User: A phenylalanine on a strand of bacterial ribonuclease VapC lies beneath a two-helix minibinder. What makes a design better at this site?
Target: MASALIDASALVAMFGLGQPHGERYRDLLELAGLERWVLSTTWPCVVEASYLLEPPQRFDMLNWLGEGAVAVFPFGQEALLEFVPLMRRYTERPRTEMDLADASLYWLAVDTGITRIMTLDKRDFSRYRLPDGRAFEIL
Starting design: DDDDDDDEEEIRERVREAEKYLNYFKKYGSPAAARALRIVIRNFEEFNEEYGDEELEELIEELREILEELE

Backbone model:
């Protein structure tokens, strides 16, 4: 396994206190380091995780990202025109929503071809389908 | 044992993924993406220090060329 995406929920599990899946994700991070995986996320995922973490753990995550542990991918303003149709497609209020962070990871998966993902949002990510019909491979 | 076969599978997977990143950065390369590209290159370089695969090295060099244009 050479690459994986990381969403906000997995970042929170990795860094947050009392996270029920924290040990599993920390073990995955250790394996990724030993095997030299390229870990990738997007700025909306970082912002969401930062918002959800308490200050000590938030700062730990931000330092870790700043040291280059994960490739954080930008996108241009024009990508929003691709995100909105995706978000409309996968949002069924009030029960489910594809938010901006999910849309940005979907977009990254399409354009890199990387579908392996670390996420606790298994219900949401298991229902997404890339244009070629591929599903996310949830770790 | 099949240690060499396992290594070959990992090397080929790295080559396929490096090709995907190369295509991505040819399309979306910008100064804002330079840090992400540098991280991607570093990971492939560190992997290939052990294996010295020529196909992977060529792809890493193409990624370096894009990085130079972004920085």
């Amino acid at each position: 396994m050479a690459s994986a995406l990381i969403d906000a929920s997995a970042l929170v599990a990795m860094f947050g206190l009392g996270q029920p899946h924290g040990e599993r994700y920390r073990d995955l991070l250790e394996l990724a380091g030993l095997e030299r995986w390229v870990l990738s996320t997007t700025w909306p995922c970082v912002v969401e995780a930062s918002y959800l973490l308490e200050p000590p753990q938030r700062f730990d995550m931000l330092n870790w990202l700043g040291e280059g542990a994960v490739a954080v991918f930008p996108f241009g303003q024009e990508a929003l025109l691709e995100f909105v149709p995706l978000m409309r497609r996968y949002t069924e209020r009030p029960r489910t929503e594809m938010d901006l962070a999910d849309a940005s990871l979907y977009w990254l998966a399409v354009d890199t071809g990387i579908t392996r993902i670390m996420t606790l949002d298994k219900r949401d990510f298991s229902r997404y389908r890339l244009p070629d019909g591929r599903a996310f491979e949830i770790l | 044992d099949d240690d060499d076969d396992d290594d070959e599978e990992e090397i080929r997977e790295r080559v396929r993924e490096a090709e995907k990143y190369l295509n991505y950065f040819k399309k979306y390369g910008s100064p804002a993406a330079a840090r992400a590209l540098r991280i991607v290159i570093r990971n492939f370089e560190e992997f290939n220090e052990e294996y010295g695969d020529e196909e992977l090295e060529e792809l890493i060099e193409e990624l370096r060329e894009i990085l130079e244009e972004l920085e």

Reply: Each candidate is compared with the best design so far. All structures and outcomes are computed rather than measured. Substituted residues are the binder's, and the partners they touch are the target's.

User: What does p.Arg14Glu + p.Tyr24Arg + p.Ala36Gly do?

Reply: Arg14 touches Ala2 and hydrogen-bonds to Glu35's backbone, Tyr24 lies against Phe73, Trp107, Leu108, Asp111 and Thr112, and Ala36 meets Phe73. Computed binding goes down sharply, leaving no reliable placement. Charge in that largely hydrophobic patch may be costly, though any of the three could be responsible.

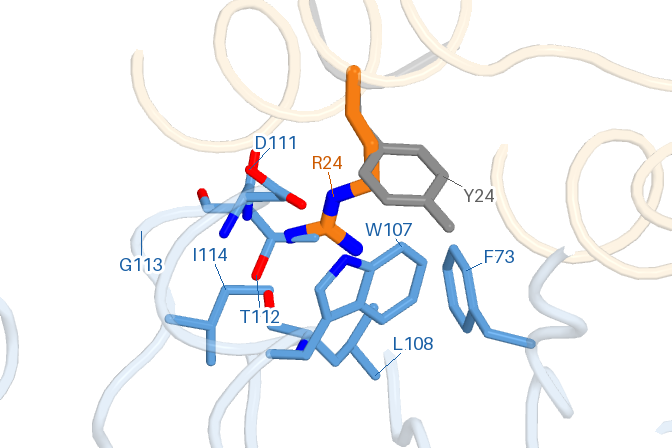
p.Tyr24Arg overlaid on the earlier pose near Phe73 and Trp107, with the old side chain gray, the new orange and target residues blue. Only one of the repeated predictions is pictured each time, with dashes for its possible hydrogen bonds; the discussion ignores those that don't recur across predictions.

User: And p.Glu13Tyr + p.Val40Gln + p.Phe44Met?

Reply: Glu13 hydrogen-bonds to the Met1 and Ala2 backbone and pairs with Arg116. Val40 grazes Val38, Ala71 and Phe73, while Phe44 rests on Val38. Computed binding goes far down, and the pose is uncertain. Losing a salt bridge while making a nonpolar face more polar could explain it.

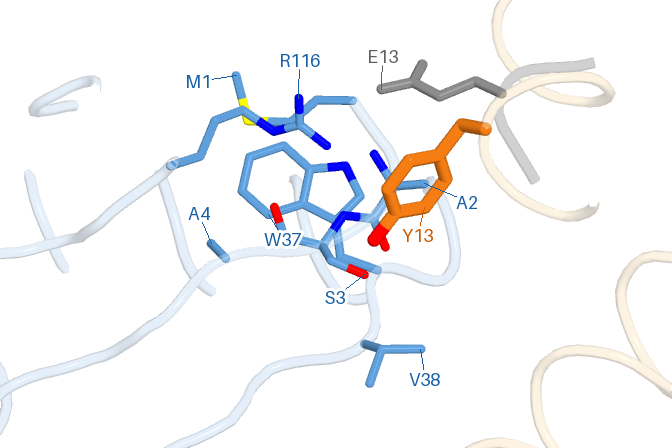
p.Glu13Tyr overlaid on the earlier pose beside Met1, Ala2 and Arg116.

User: What about p.Arg35Lys?

Reply: Arg35, on the second helix, hydrogen-bonds to Gly66's backbone. With lysine, computed binding goes down, and no dependable pose emerges. The charge is unchanged, so arginine's reach or its multiple hydrogen-bond donors probably matter.

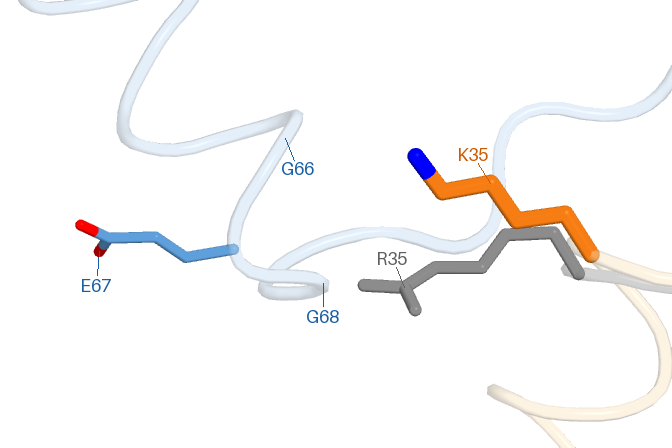
p.Arg35Lys near Gly66, Glu67 and Gly68.

User: How does p.Phe25Trp + p.Ala33Leu + p.Ala36Val fare?

Reply: Phe25 and Ala36 contact Phe73, and Ala33 contacts Pro74. Computed binding goes down steeply, with the binder's position unresolved. All three side chains grow, perhaps crowding this strand together.

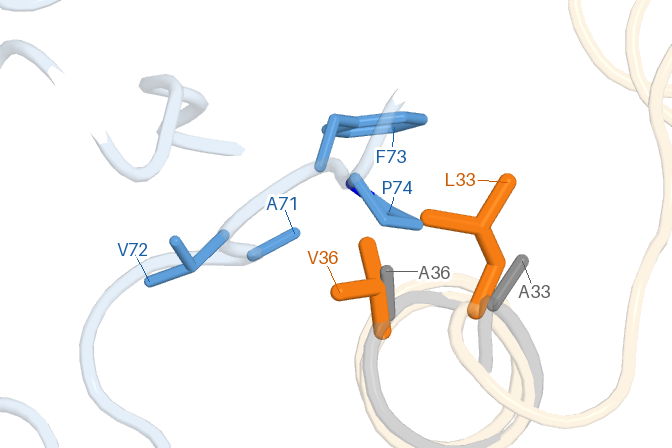
p.Ala36Val + p.Ala33Leu overlaid on the earlier pose by Phe73 and Pro74.

User: What happens with p.Glu17Asp + p.Lys20Leu + p.Tyr24Ile?

Reply: Glu17 hydrogen-bonds to Ser3 and pairs with Arg116, Lys20 touches Thr112 near the like-charged Arg134, and Tyr24 covers the Phe73 and Trp107 patch. Computed binding goes down heavily, without a trustworthy pose. Isoleucine may cover too little of that patch, but it is not tested alone.

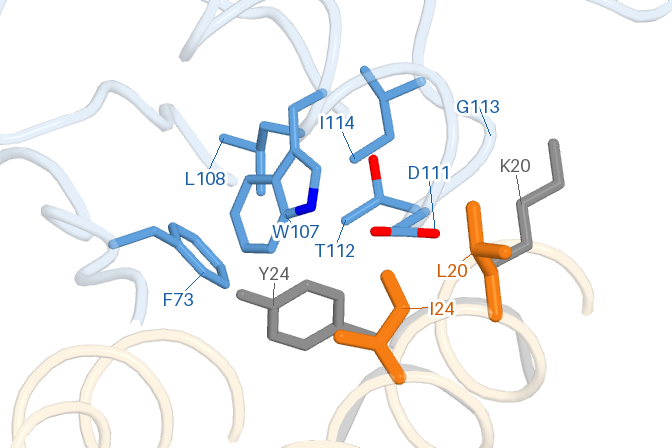
p.Tyr24Ile + p.Lys20Leu overlaid on the earlier pose near Phe73, Trp107 and Thr112.

User: And p.Lys20Gly + p.Tyr28His + p.Ala36Pro?

Reply: Lys20 sits on Thr112, Tyr28 lies against Trp107 and hydrogen-bonds to Asp111, and Ala36 touches Phe73. Computed binding goes up greatly, making this the best design so far. Gly20 only skims the target, His28 keeps tyrosine's contacts, and Pro36 spans Ala71, Val72 and Phe73. The binder's Tyr21 now reaches Thr112 and trades its hydrogen bond from Ser3 to Ser40. Proline's compact ring and relief from Arg134's repulsion may both help.

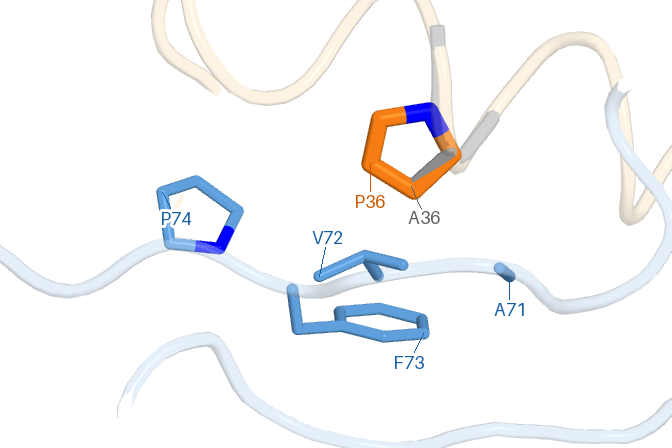
p.Ala36Pro against Ala71, Val72 and Phe73.

User: What does p.Ala33Thr do?

Reply: Ala33 now only brushes Pro74. Computed binding goes up, and threonine is carried forward. It rests against Pro74, suggesting that modest extra bulk fills a gap. Elsewhere, the binder's Ile39, Val40 and Phe47 gain contacts with Val70, Val38 and Arg36, respectively.

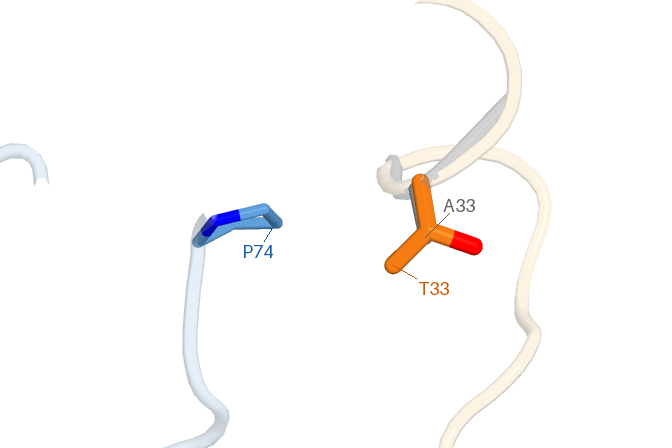
p.Ala33Thr beside Pro74.

User: How about p.Arg14His + p.Gly20Ala + p.Tyr24Leu + p.Phe25Leu?

Reply: Arg14 hydrogen-bonds to the Glu35 and Arg36 backbone, Gly20 grazes Asp111 and Thr112, and both aromatics contact Phe73. Computed binding goes far down, and no placement is convincing. Leucines remain hydrophobic but may not replace the broad rings, although the other substitutions cloud that inference.

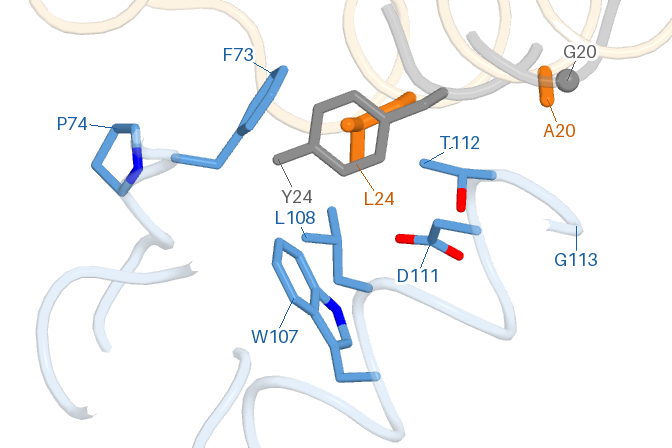
p.Tyr24Leu + p.Gly20Ala near Phe73, Trp107 and Thr112.

User: And p.Glu13Asp?

Reply: Glu13 is now in marginal contact with Met1, Ala2 and Arg116. Computed binding holds about level, so glutamate stays. Asp13 touches Met1 and hydrogen-bonds to its backbone, while the binder's Glu17 loses Ala2, possibly an even trade.

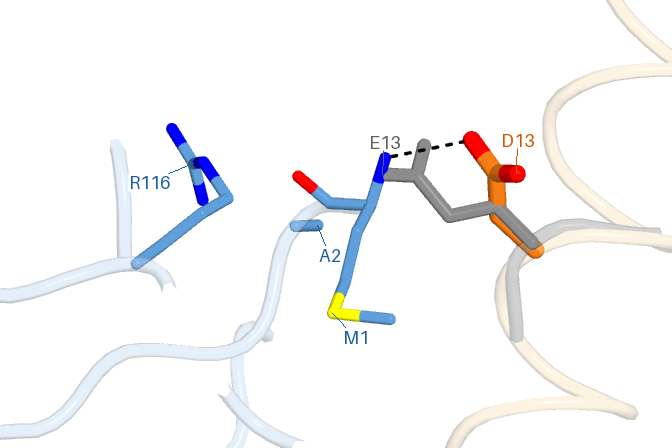
p.Glu13Asp near Met1, Ala2 and Arg116.

User: What comes of p.His28Ser + p.Asn43Gln + p.Glu46Gln?

Reply: His28 engages Trp107 and Asp111, Asn43 skims Arg36, Trp37 and Val38, and Glu46 forms a salt bridge with Arg36. Computed binding goes down by a wide margin. Gln43 reaches Val38 and Gln46 still touches Arg36, but the salt bridge is gone and Ser28 makes no lasting contact. Serine is probably too short to replace a ring there.

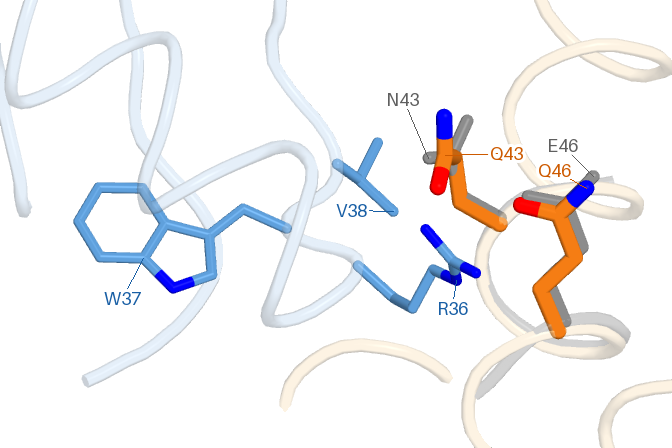
p.Asn43Gln + p.Glu46Gln beside Arg36, Trp37 and Val38.

User: What about p.Glu13Gly + p.Phe25Asn + p.Lys27Arg + p.His28Tyr?

Reply: Glu13 grazes the target's N-terminus, Phe25 contacts Phe73, Lys27 pairs with Asp111, and His28 meets Trp107 and Asp111. Computed binding goes down markedly. Arg27 keeps the salt bridge and Tyr28 keeps histidine's contacts, but Gly13 loses touch and Asn25 hardly reaches Phe73. The lost aromatic packing is a plausible cause.

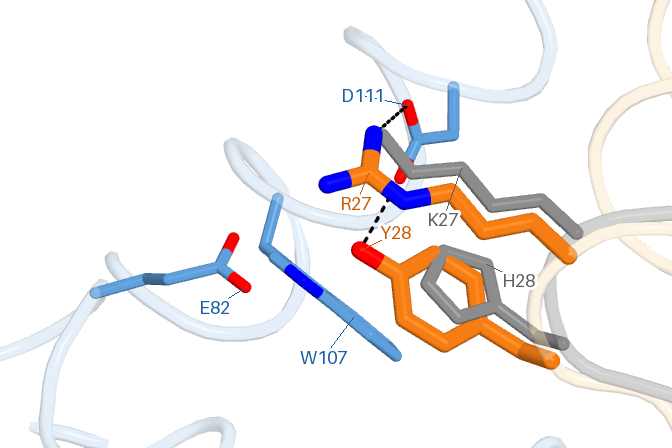
p.His28Tyr + p.Lys27Arg near Trp107 and Asp111.

User: And p.Glu17Asp + p.Asn23Arg + p.Pro31Lys + p.Asn43Thr?

Reply: Glu17 hydrogen-bonds to Ser3 and touches Ala2 and Ile114, Asn23 bonds to Asp111's backbone, Pro31 has no stable partner, and Asn43 skims Arg36 through Val38. Computed binding goes up, and all four are kept. Asp17 holds Ser3 and pairs with Arg116, Arg23 adds a bond to Thr112's backbone, Thr43 settles on Arg36 and Val38, and Lys31 stays free. The gain may be shared among these new contacts.

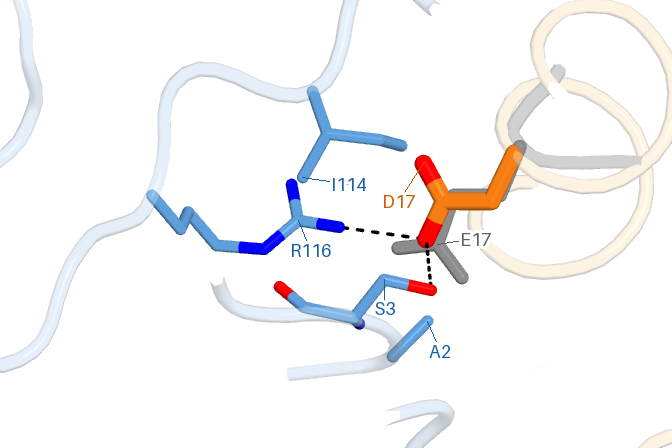
p.Glu17Asp beside Ser3, Ile114 and Arg116.

User: How does p.Glu10Lys + p.Glu13Asp + p.Glu46Ala fare?

Reply: Glu10 and Glu13 hydrogen-bond to Met1's backbone, with Glu10 close to the like-charged Glu35, and Glu46 pairs with Arg36. Computed binding goes up, giving a new best design so far. Lys10 grazes Glu35, Asp13 keeps the bond and nestles against Met1, and Ala46 touches Arg36 without a salt bridge. The binder's Asp17 also gains Met1 and Ala2. Since p.Glu13Asp alone was neutral earlier, removing repulsion at position 10 may contribute.

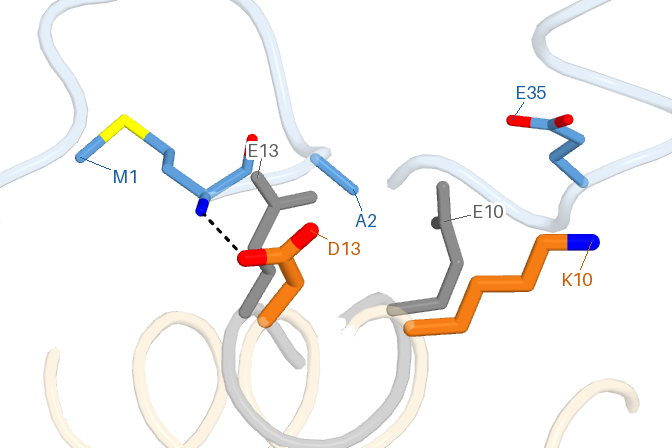
p.Glu13Asp + p.Glu10Lys near Met1, Ala2 and Glu35.

User: What does p.Asp17Asn + p.Tyr21His + p.Arg42Glu do?

Reply: Asp17 hydrogen-bonds to Ala2 and Ser3. Tyr21 contacts Val38, Phe73, Thr112 and Ile114 and bonds to Ser40, while Arg42 has no steady partner. Computed binding goes down. Asn17 loses the backbone bonds, His21 retains only Val38, and Glu42 remains unengaged. The smaller ring and the neutral amide probably both fit less well.

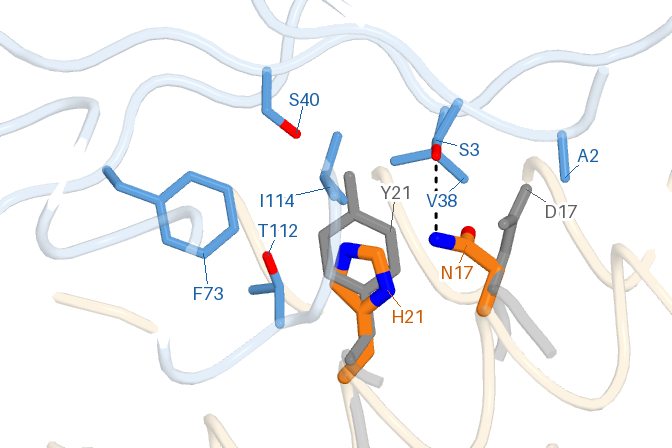
p.Tyr21His + p.Asp17Asn near Ser3, Val38, Ser40 and Phe73.

User: And p.Arg23Thr?

Reply: Arg23 hydrogen-bonds to Thr112's backbone. Computed binding is essentially unchanged, and arginine stays. Thr23 merely brushes Asp111, so that bond seems to add little.

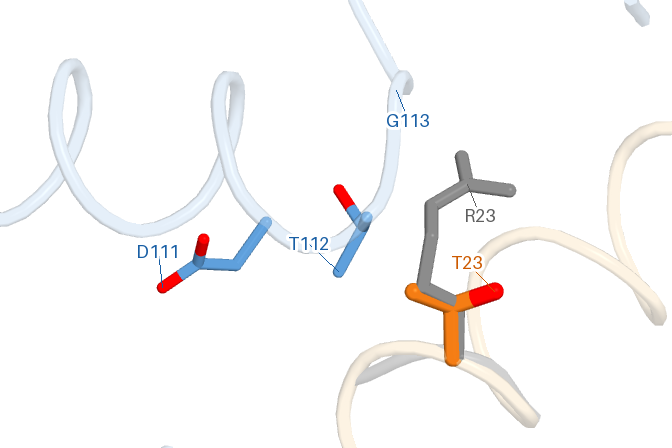
p.Arg23Thr beside Asp111 and Thr112.

User: What about p.Ile39Thr + p.Arg42His + p.Phe47Asp?

Reply: Ile39 covers Gly68, Val70 and Ala71, Arg42 is free, and Phe47 lies against Arg36. Computed binding goes down substantially. Thr39 keeps only Ala71, His42 finds no partner, and Asp47 forms a salt bridge with Arg36. That charge pair apparently cannot repay the lost hydrophobic surface.

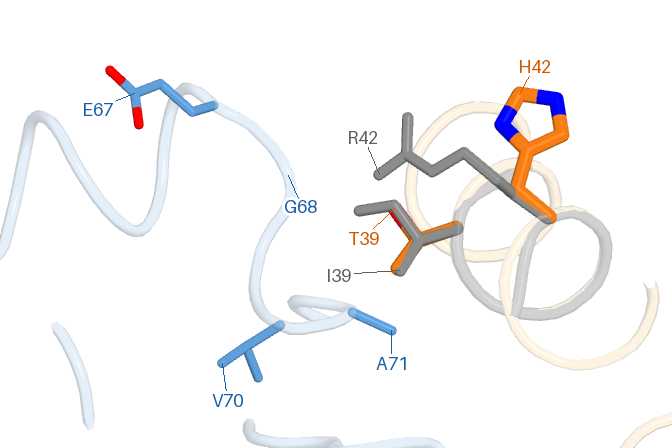
p.Ile39Thr + p.Arg42His near Gly68, Val70 and Ala71.

User: Which design comes out best?

Reply: The one completed by p.Glu10Lys + p.Glu13Asp + p.Glu46Ala, which has a confidently modelled interface and computed binding far above the start.
Final design: DDDDDDDEEKIRDRVRDAEGYLRYFKKHGSKATARPLRIVIRTFEAFNEEYGDEELEELIEELREILEELE

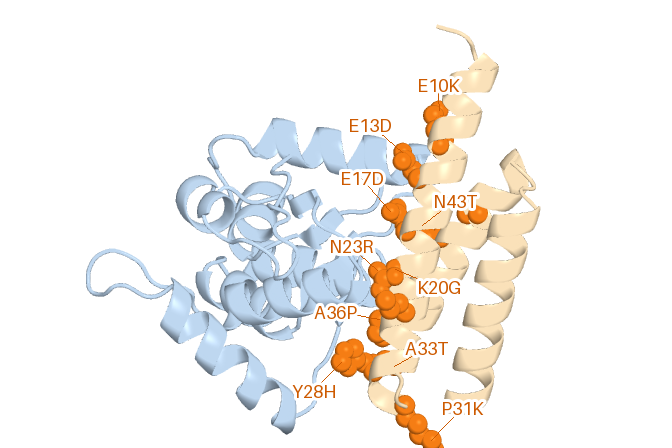
The final complex, with the target pale blue, the binder pale orange and side chains differing from the start as orange spheres.

User: So what does this target want from a binder?

Reply: The predictions favor an aromatic first helix: Tyr21, Tyr24 and Phe25 around the target's Phe73, and a hydrogen-bonding ring at 28 against Trp107 and Asp111. They also favor Asp17 bonding to the target's N-terminus, and perhaps no negative charge at 10, near Glu35.

On the second helix, they favor compact Thr33 and Pro36 against the target's Ala71 to Pro74 stretch, hydrophobic Ile39, Phe44 and Phe47, and arginine over lysine at 35, at least in the starting design. Position 23 looks flexible, and the salt bridge from 46 dispensable.

They argue against shrinking the aromatics, enlarging 25, 33 and 36 together, or trading hydrophobic packing for polar groups. Most of this evidence comes from combined substitutions, so the individual preferences remain inferences.